Scientist: The target is Excinuclease ABC subunit A from Neisseria.

Target sequence: MGEGRKINNKGKNEAYMCSASAALNSKEAHEVLNPAIKVSYGSTGNQTLVSRQVANAVRKTPDETCQRAFLSAVKRFQSSAVKQNAKSVRLVSYFDKQTKGGSEYECHIGTWNSRVVLKGSLH

Starting minibinder sequence: DKAREKAEELLKKRGITYTFDDEENSFSFKTPKGGNFKVKWFTNEEGDGSINFYFTSPTELTTLSISLSAPKEQWKEIEEEMDLLLSQ

Predicted complex (target, then binder):
Amino acid sequence: MGEGRKINNKGKNEAYMCSASAALNSKEAHEVLNPAIKVSYGSTGNQTLVSRQVANAVRKTPDETCQRAFLSAVKRFQSSAVKQNAKSVRLVSYFDKQTKGGSEYECHIGTWNSRVVLKGSLH
Amino acid sequence: DKAREKAEELLKKRGITYTFDDEENSFSFKTPKGGNFKVKWFTNEEGDGSINFYFTSPTELTTLSISLSAPKEQWKEIEEEMDLLLSQ
């Protein structure tokens, strides 16, 4: 499992960097994501959308709530791709308007909620 | 259904006119600036429910989620986020 690692955060919420591939290969991903829309993580094209996802954190581990928020963000991009007749999405982390490529997504956990922000393009 | 009633309350107290989709368990409408907003509710086997808020615009895809049993402070935060989305 791709366990999140805590990072130094200047805000009041706990911040984690989590494995995108672990989330995308998870049982939950197989149950909720649309296999017809390819997901690539780490870079985007030129025309992008921003997805902000808030998931319940109460009575959930950091891994559970972060993965839920991340997969919700991915699903929103897949749904947009279907509506636009696209066949794939390319995603990156975009928390605090900072594009972060690579294999991780950023997740912030507050008292009640986790938050994941992704940027993506449809192809 | 308590989840549906809560979802409807949130929209009616804001004066929002919406379309009901009985099969999806959702209310939908367009925001003043043309975004698409959907409020969908779920009921689980334990009798608790939840509400998801979906906002879609040319540049943004946002989902908020909350349990009906969420504390008052969590509801306040979610409604504030909802109101920000409604202003777009």

Colleague: Every structure and binding outcome here is a prediction, with no experimental measurement behind it.

Scientist: How does the T59D candidate bind compared with the starting sequence?

Colleague: It is predicted to bind far more weakly. The binder's Thr59 sits in a loop and forms a backbone hydrogen bond with the target's Val50. With aspartate, no reliable docking emerges. A negative charge may be unwelcome beside the target's hydrophobic Leu49. The starting design remains the parent sequence.

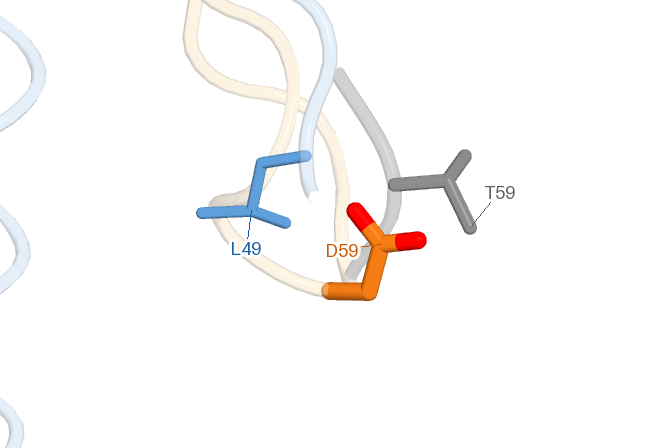
T59D is shown near target Leu49, with the old side chain gray, the new one orange and the target's residues blue. Only one of the repeated predictions is pictured each time, with dashes for its possible hydrogen bonds; only those that persist from model to model count as bonds in the text.

Scientist: True or false: E60Y makes it a weaker binder.

Colleague: True, predicted binding becomes much weaker. Glu60, on the binder's fifth strand, makes a salt bridge with the target's Arg52. Tyrosine cannot supply that charge, which may be why the candidate has no dependable placement on the target.

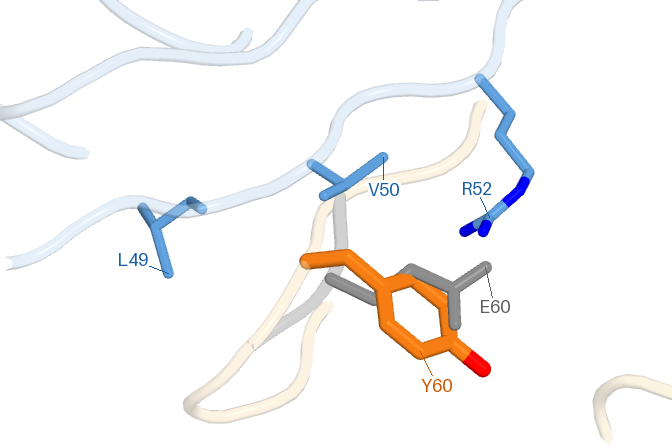
E60Y is shown with target Leu49, Val50 and Arg52.

Scientist: Does F55S reduce binding?

Colleague: Yes, sharply, in the prediction. Phe55, on the binder's fourth strand, hydrogen-bonds to the target's Arg76 through its backbone. Serine could do that too, yet the complex becomes uncertain. The contacts don't explain this, though the ring may support the binder's own fold.

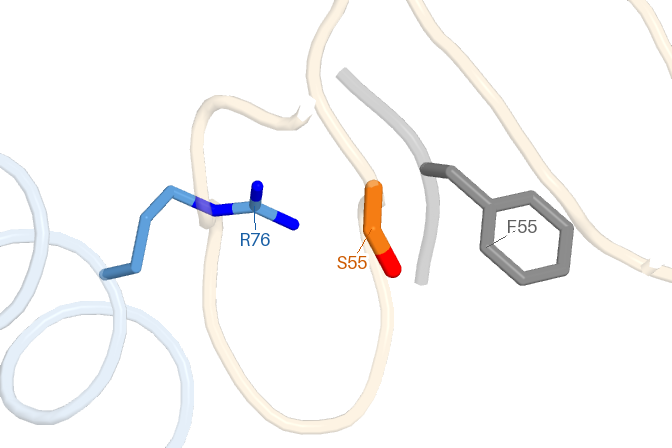
F55S is shown beside target Arg76.

Scientist: How does L64A compare with the parent sequence?

Colleague: It is expected to bind more weakly. Leu64, on the binder's fifth strand, rests against the target's Val54, whereas the alanine candidate finds no clear binding position. A methyl group probably covers too little of that hydrophobic spot.

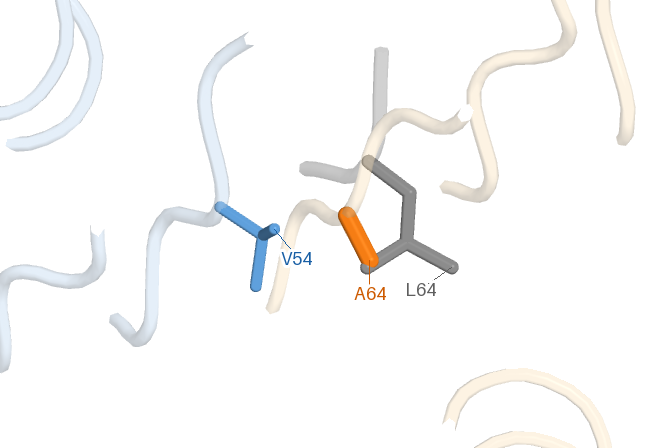
L64A is shown with target Val54.

Scientist: True or false: Y54W weakens binding.

Colleague: Probably true, though the prediction leaves some doubt. Tyr54, on the binder's fourth strand, lies against the target's Arg76, as aromatic rings often do with arginine. With tryptophan the docking is unresolved, perhaps because the larger ring fits poorly. Tyrosine stays.

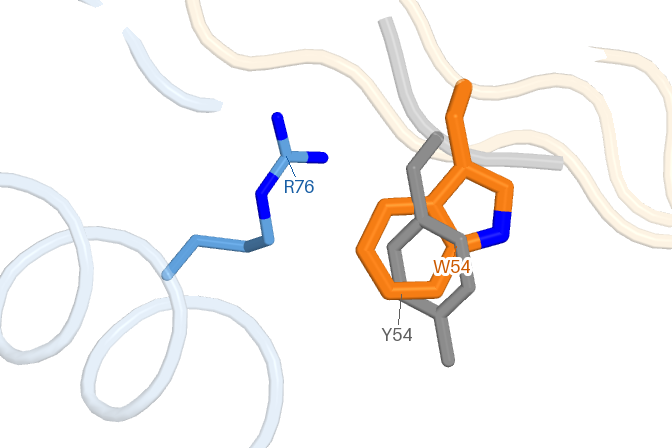
Y54W is shown next to target Arg76.

Scientist: Does T63I reduce binding?

Colleague: Yes, modelled binding falls steeply. Thr63, on the binder's fifth strand, pairs its backbone with the target's Arg52 and Val54, and also hydrogen-bonds to the target's Gln53 and Arg76. Isoleucine gives no trustworthy complex. It keeps threonine's branched shape, so the missing hydroxyl or added bulk is the likely problem at this polar site.

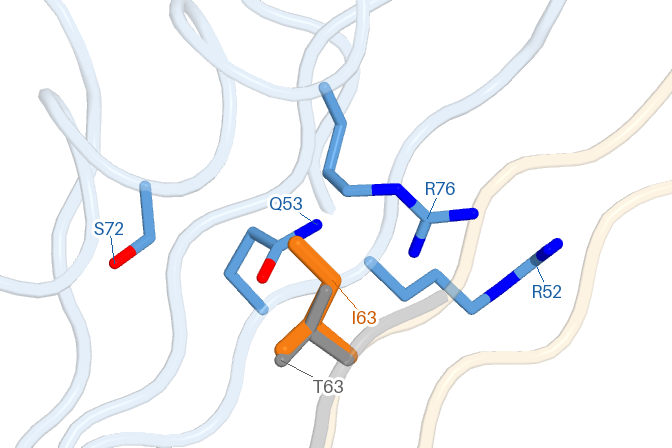
T63I is shown among target Arg52, Gln53, Ser72 and Arg76.

Scientist: Describe how E60T binds relative to the parent sequence.

Colleague: Its predicted binding is weaker, with no well-defined docking. Threonine generally suits a strand, but like tyrosine it cannot replace the salt bridge from binder Glu60 to target Arg52. Both results suggest that the charge helps in this parent sequence.

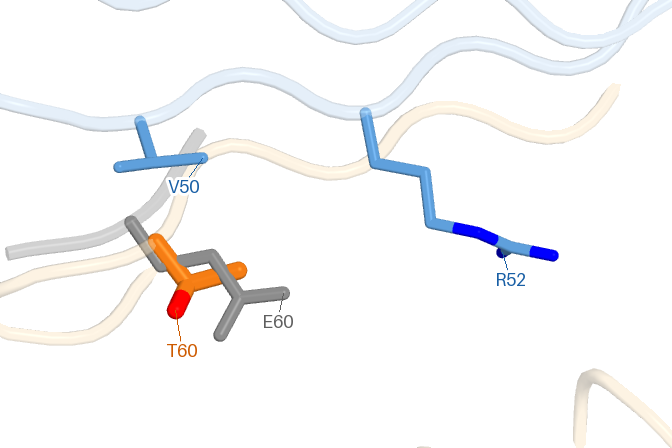
E60T is shown with target Val50 and Arg52.

Scientist: True or false: G15N makes it a weaker binder.

Colleague: False; computed binding barely shifts. Position 15 lies in a binder loop, where neither glycine nor asparagine keeps in contact with the target. The substitution is not carried forward.

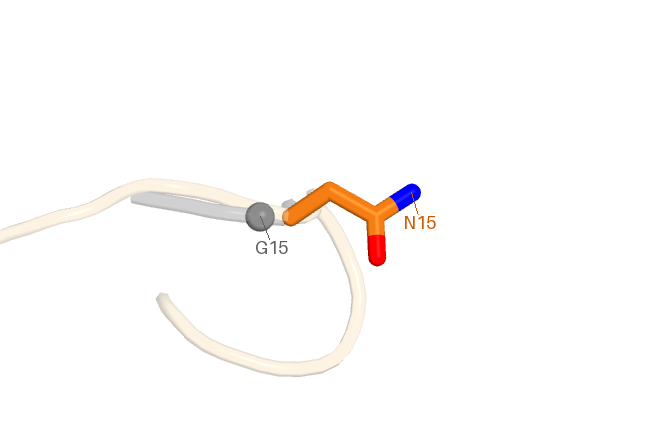
G15N is shown with no target residue near enough to draw.

Scientist: Does P71L reduce binding?

Colleague: No, predicted binding holds. Pro71, in a binder loop, leans on the target's Trp112, while leucine makes no lasting contact. Elsewhere, binder Ser65 gains a backbone hydrogen bond with target Asn56, and binder Ser67 and Ala70 settle against target Val58 and Trp112, respectively. These gains may offset the loss. The parent sequence is unchanged.

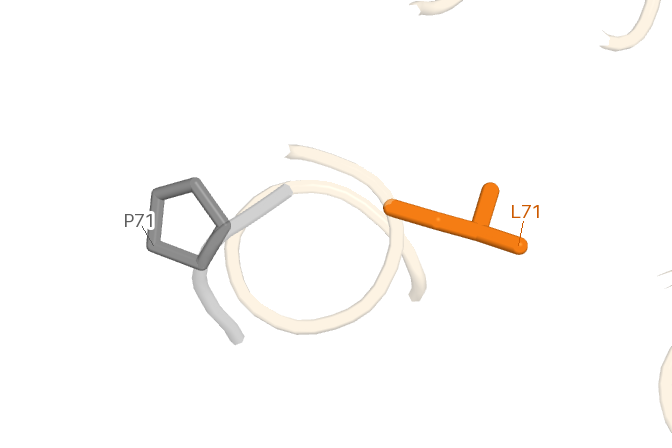
P71L is shown without target residues, as none is close enough.

Scientist: How does Q74A bind compared with the parent sequence?

Colleague: It is predicted to bind far more tightly. Gln74, on the binder's second helix, touches the target's Trp112 and hydrogen-bonds to its Asn113. Alanine gives up that bond but keeps the tryptophan contact, so the contacts alone don't explain the gain. A small, helix-favoring side chain may sit against the ring more comfortably than a flexible, polar one. This candidate becomes the parent sequence.

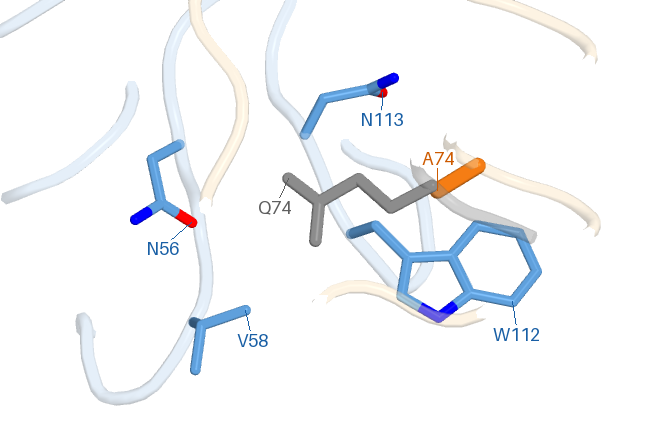
Q74A is shown with target Asn56, Val58, Trp112 and Asn113.

Scientist: True or false: adding L64F weakens binding.

Colleague: True, and the predicted loss is large. Phenylalanine at binder position 64 still meets the target's Val54, as leucine does. Since alanine also fares poorly, the site probably needs a particular size and shape as well as hydrophobicity.

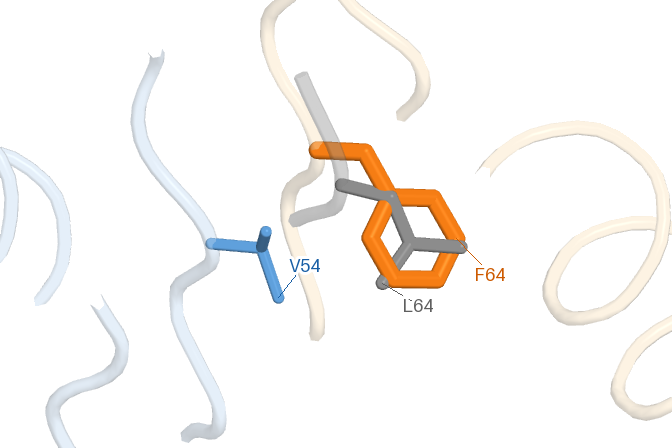
L64F is shown beside target Val54.

Scientist: Does T59E reduce binding?

Colleague: Yes, it lowers the expected affinity. The binder loop keeps its backbone hydrogen bond to the target's Val50, so that contact doesn't account for the drop. As with aspartate, the cost may come from placing a charge near the target's Leu49.

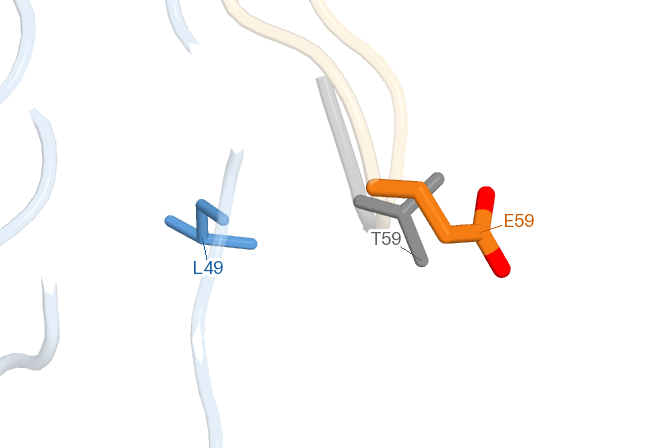
T59E is shown near target Leu49.

Scientist: Describe how N44E binds relative to the parent sequence.

Colleague: It binds more tightly in the prediction. Asn44, on the binder's third strand, has no persistent target contact, while glutamate just grazes the target's Arg68. Binder Glu81 also gains packing against the target's Val54 and Arg115. Attraction between opposite charges, that extra packing, or both could be responsible. N44E joins Q74A in the parent sequence.

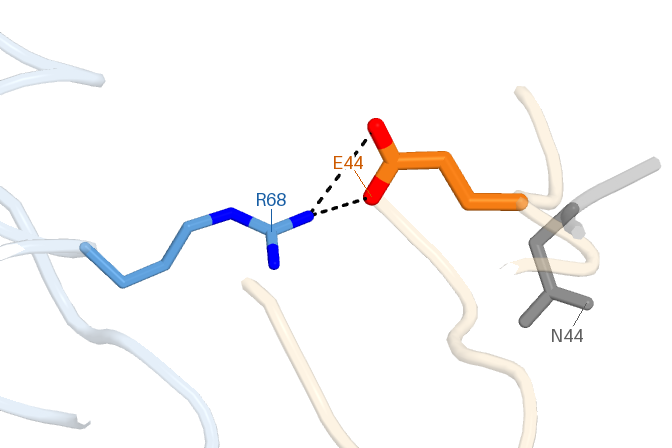
N44E is shown with target Arg68.

Scientist: True or false: E81A makes it a weaker binder.

Colleague: True, it is modelled as far weaker. Glu81, on the binder's second helix, forms a salt bridge with the target's Arg115 and lies against both that residue and the target's Val54. Alanine loses all of this, presumably because it has neither the charge nor the reach.

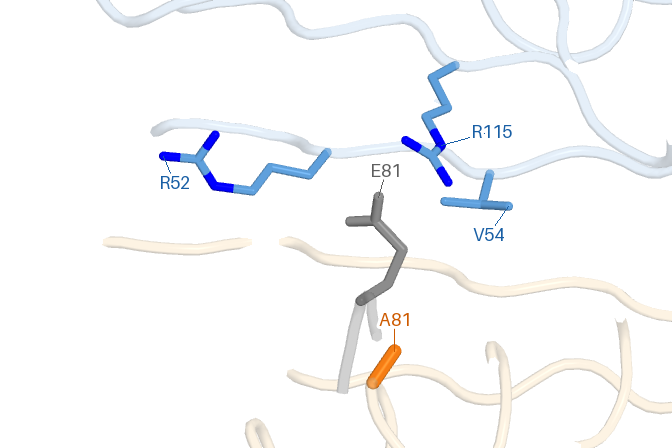
E81A is shown with target Arg52, Val54 and Arg115.

Scientist: Does L61T reduce binding?

Colleague: Yes, predicted binding drops greatly. Leu61, on the binder's fifth strand, nestles between the target's strand residues Leu49 and Ser51 and its helix residues Arg76, Phe77 and Ser80. Its backbone also bonds to the target's Val50 and Ser51. Threonine yields no convincing bound arrangement, and is probably too short and polar to fill this pocket.

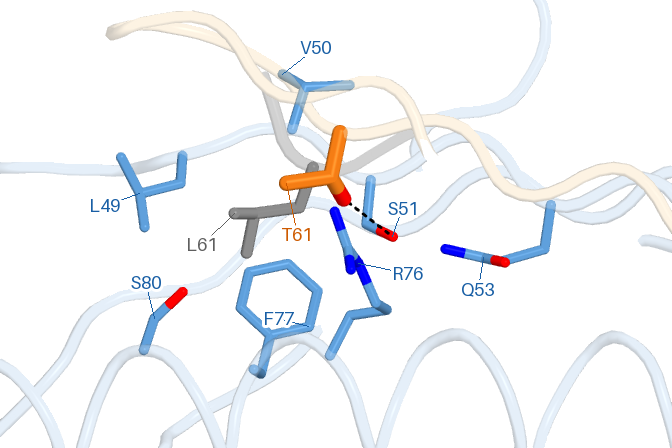
L61T is shown among target Leu49, Val50, Ser51, Gln53, Arg76, Phe77 and Ser80.

Scientist: How does T59D fare in the current parent sequence?

Colleague: Again it is predicted to bind far more weakly. Binder Thr59 has its backbone bond to target Val50, whereas the aspartate candidate cannot be placed reliably. N44E/Q74A evidently does not make this loop tolerant of an acidic residue.

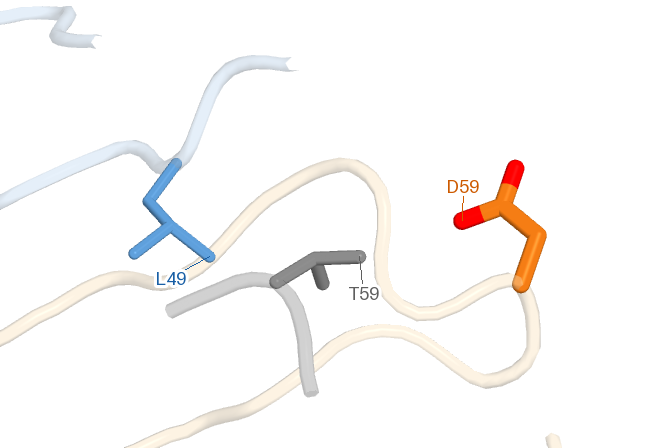
T59D is shown beside target Leu49.

Scientist: True or false: T62W weakens binding.

Colleague: True, computed binding is weaker. On the binder's fifth strand, tryptophan preserves Thr62's packing against target Arg52 and its backbone hydrogen bond to target Arg76. However, binder Glu81 loses its packing against the target's Val54 and Arg115. The bulky ring may disturb the fit of that neighboring patch.

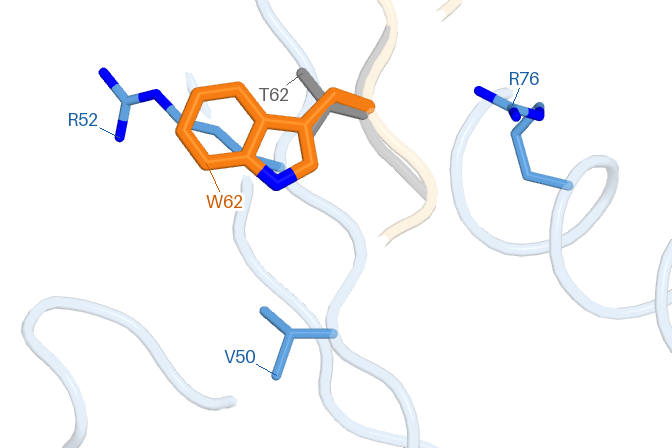
T62W is shown with target Val50, Arg52 and Arg76.

Scientist: Does E81D reduce binding?

Colleague: Yes, the predicted reduction is large. Aspartate at binder position 81 retains the salt bridge to the target's Arg115, but loses glutamate's packing against that residue and the target's Val54. Together with E81A, this suggests that charge is insufficient and glutamate's extra methylene matters.

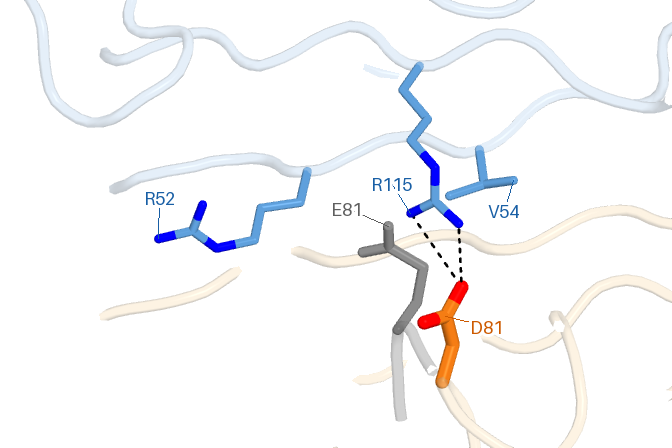
E81D is shown with target Arg52, Val54 and Arg115.

Scientist: Which design is best overall?

Colleague: The N44E/Q74A candidate. It is predicted to bind far better than the starting design, with a confidently modelled interface.

Its sequence is: DKAREKAEELLKKRGITYTFDDEENSFSFKTPKGGNFKVKWFTEEEGDGSINFYFTSPTELTTLSISLSAPKEAWKEIEEEMDLLLSQ

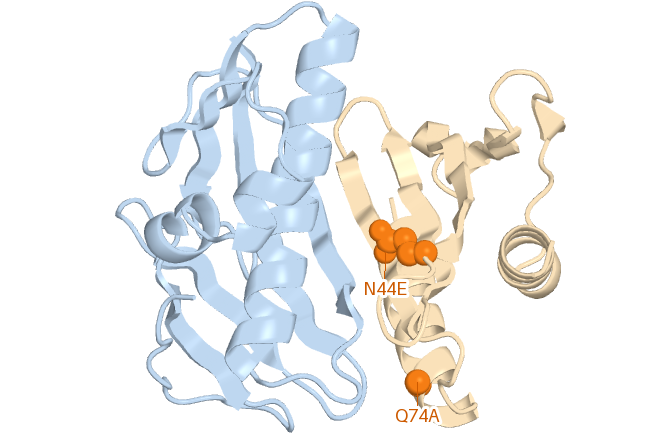
The whole final complex is shown with the target pale blue, the binder pale orange and the N44E/Q74A side chains as orange spheres.

Scientist: What does this target want from a binder?

Colleague: The predictions favor a binder strand and adjoining loop whose backbone pairs with the target's Val50, Arg52 and Val54. Along that strand, they favor Leu61 in the pocket by target Leu49 and Phe77, a compact Thr62, a hydroxyl-bearing Thr63 toward target Gln53 and Arg76, and a medium-sized hydrophobic Leu64 on target Val54. On the neighboring binder strand, the aromatic Phe55 and probably Tyr54 are worth keeping.

On the binder's second helix, they favor a small Ala74 against target Trp112, and Glu81 for both charge and reach toward target Arg115. Glutamate is also preferred at binder position 44, near target Arg68. Binder Glu60 is favored in the starting design, although its salt bridge is absent from the final interface.

The predictions argue against acidic residues at binder position 59, large rings at 62 or 64, isoleucine at 63, and shorter side chains at 55, 61, 64 or 81. Negative charge appears to help near the target's arginines, provided the side chain also fits.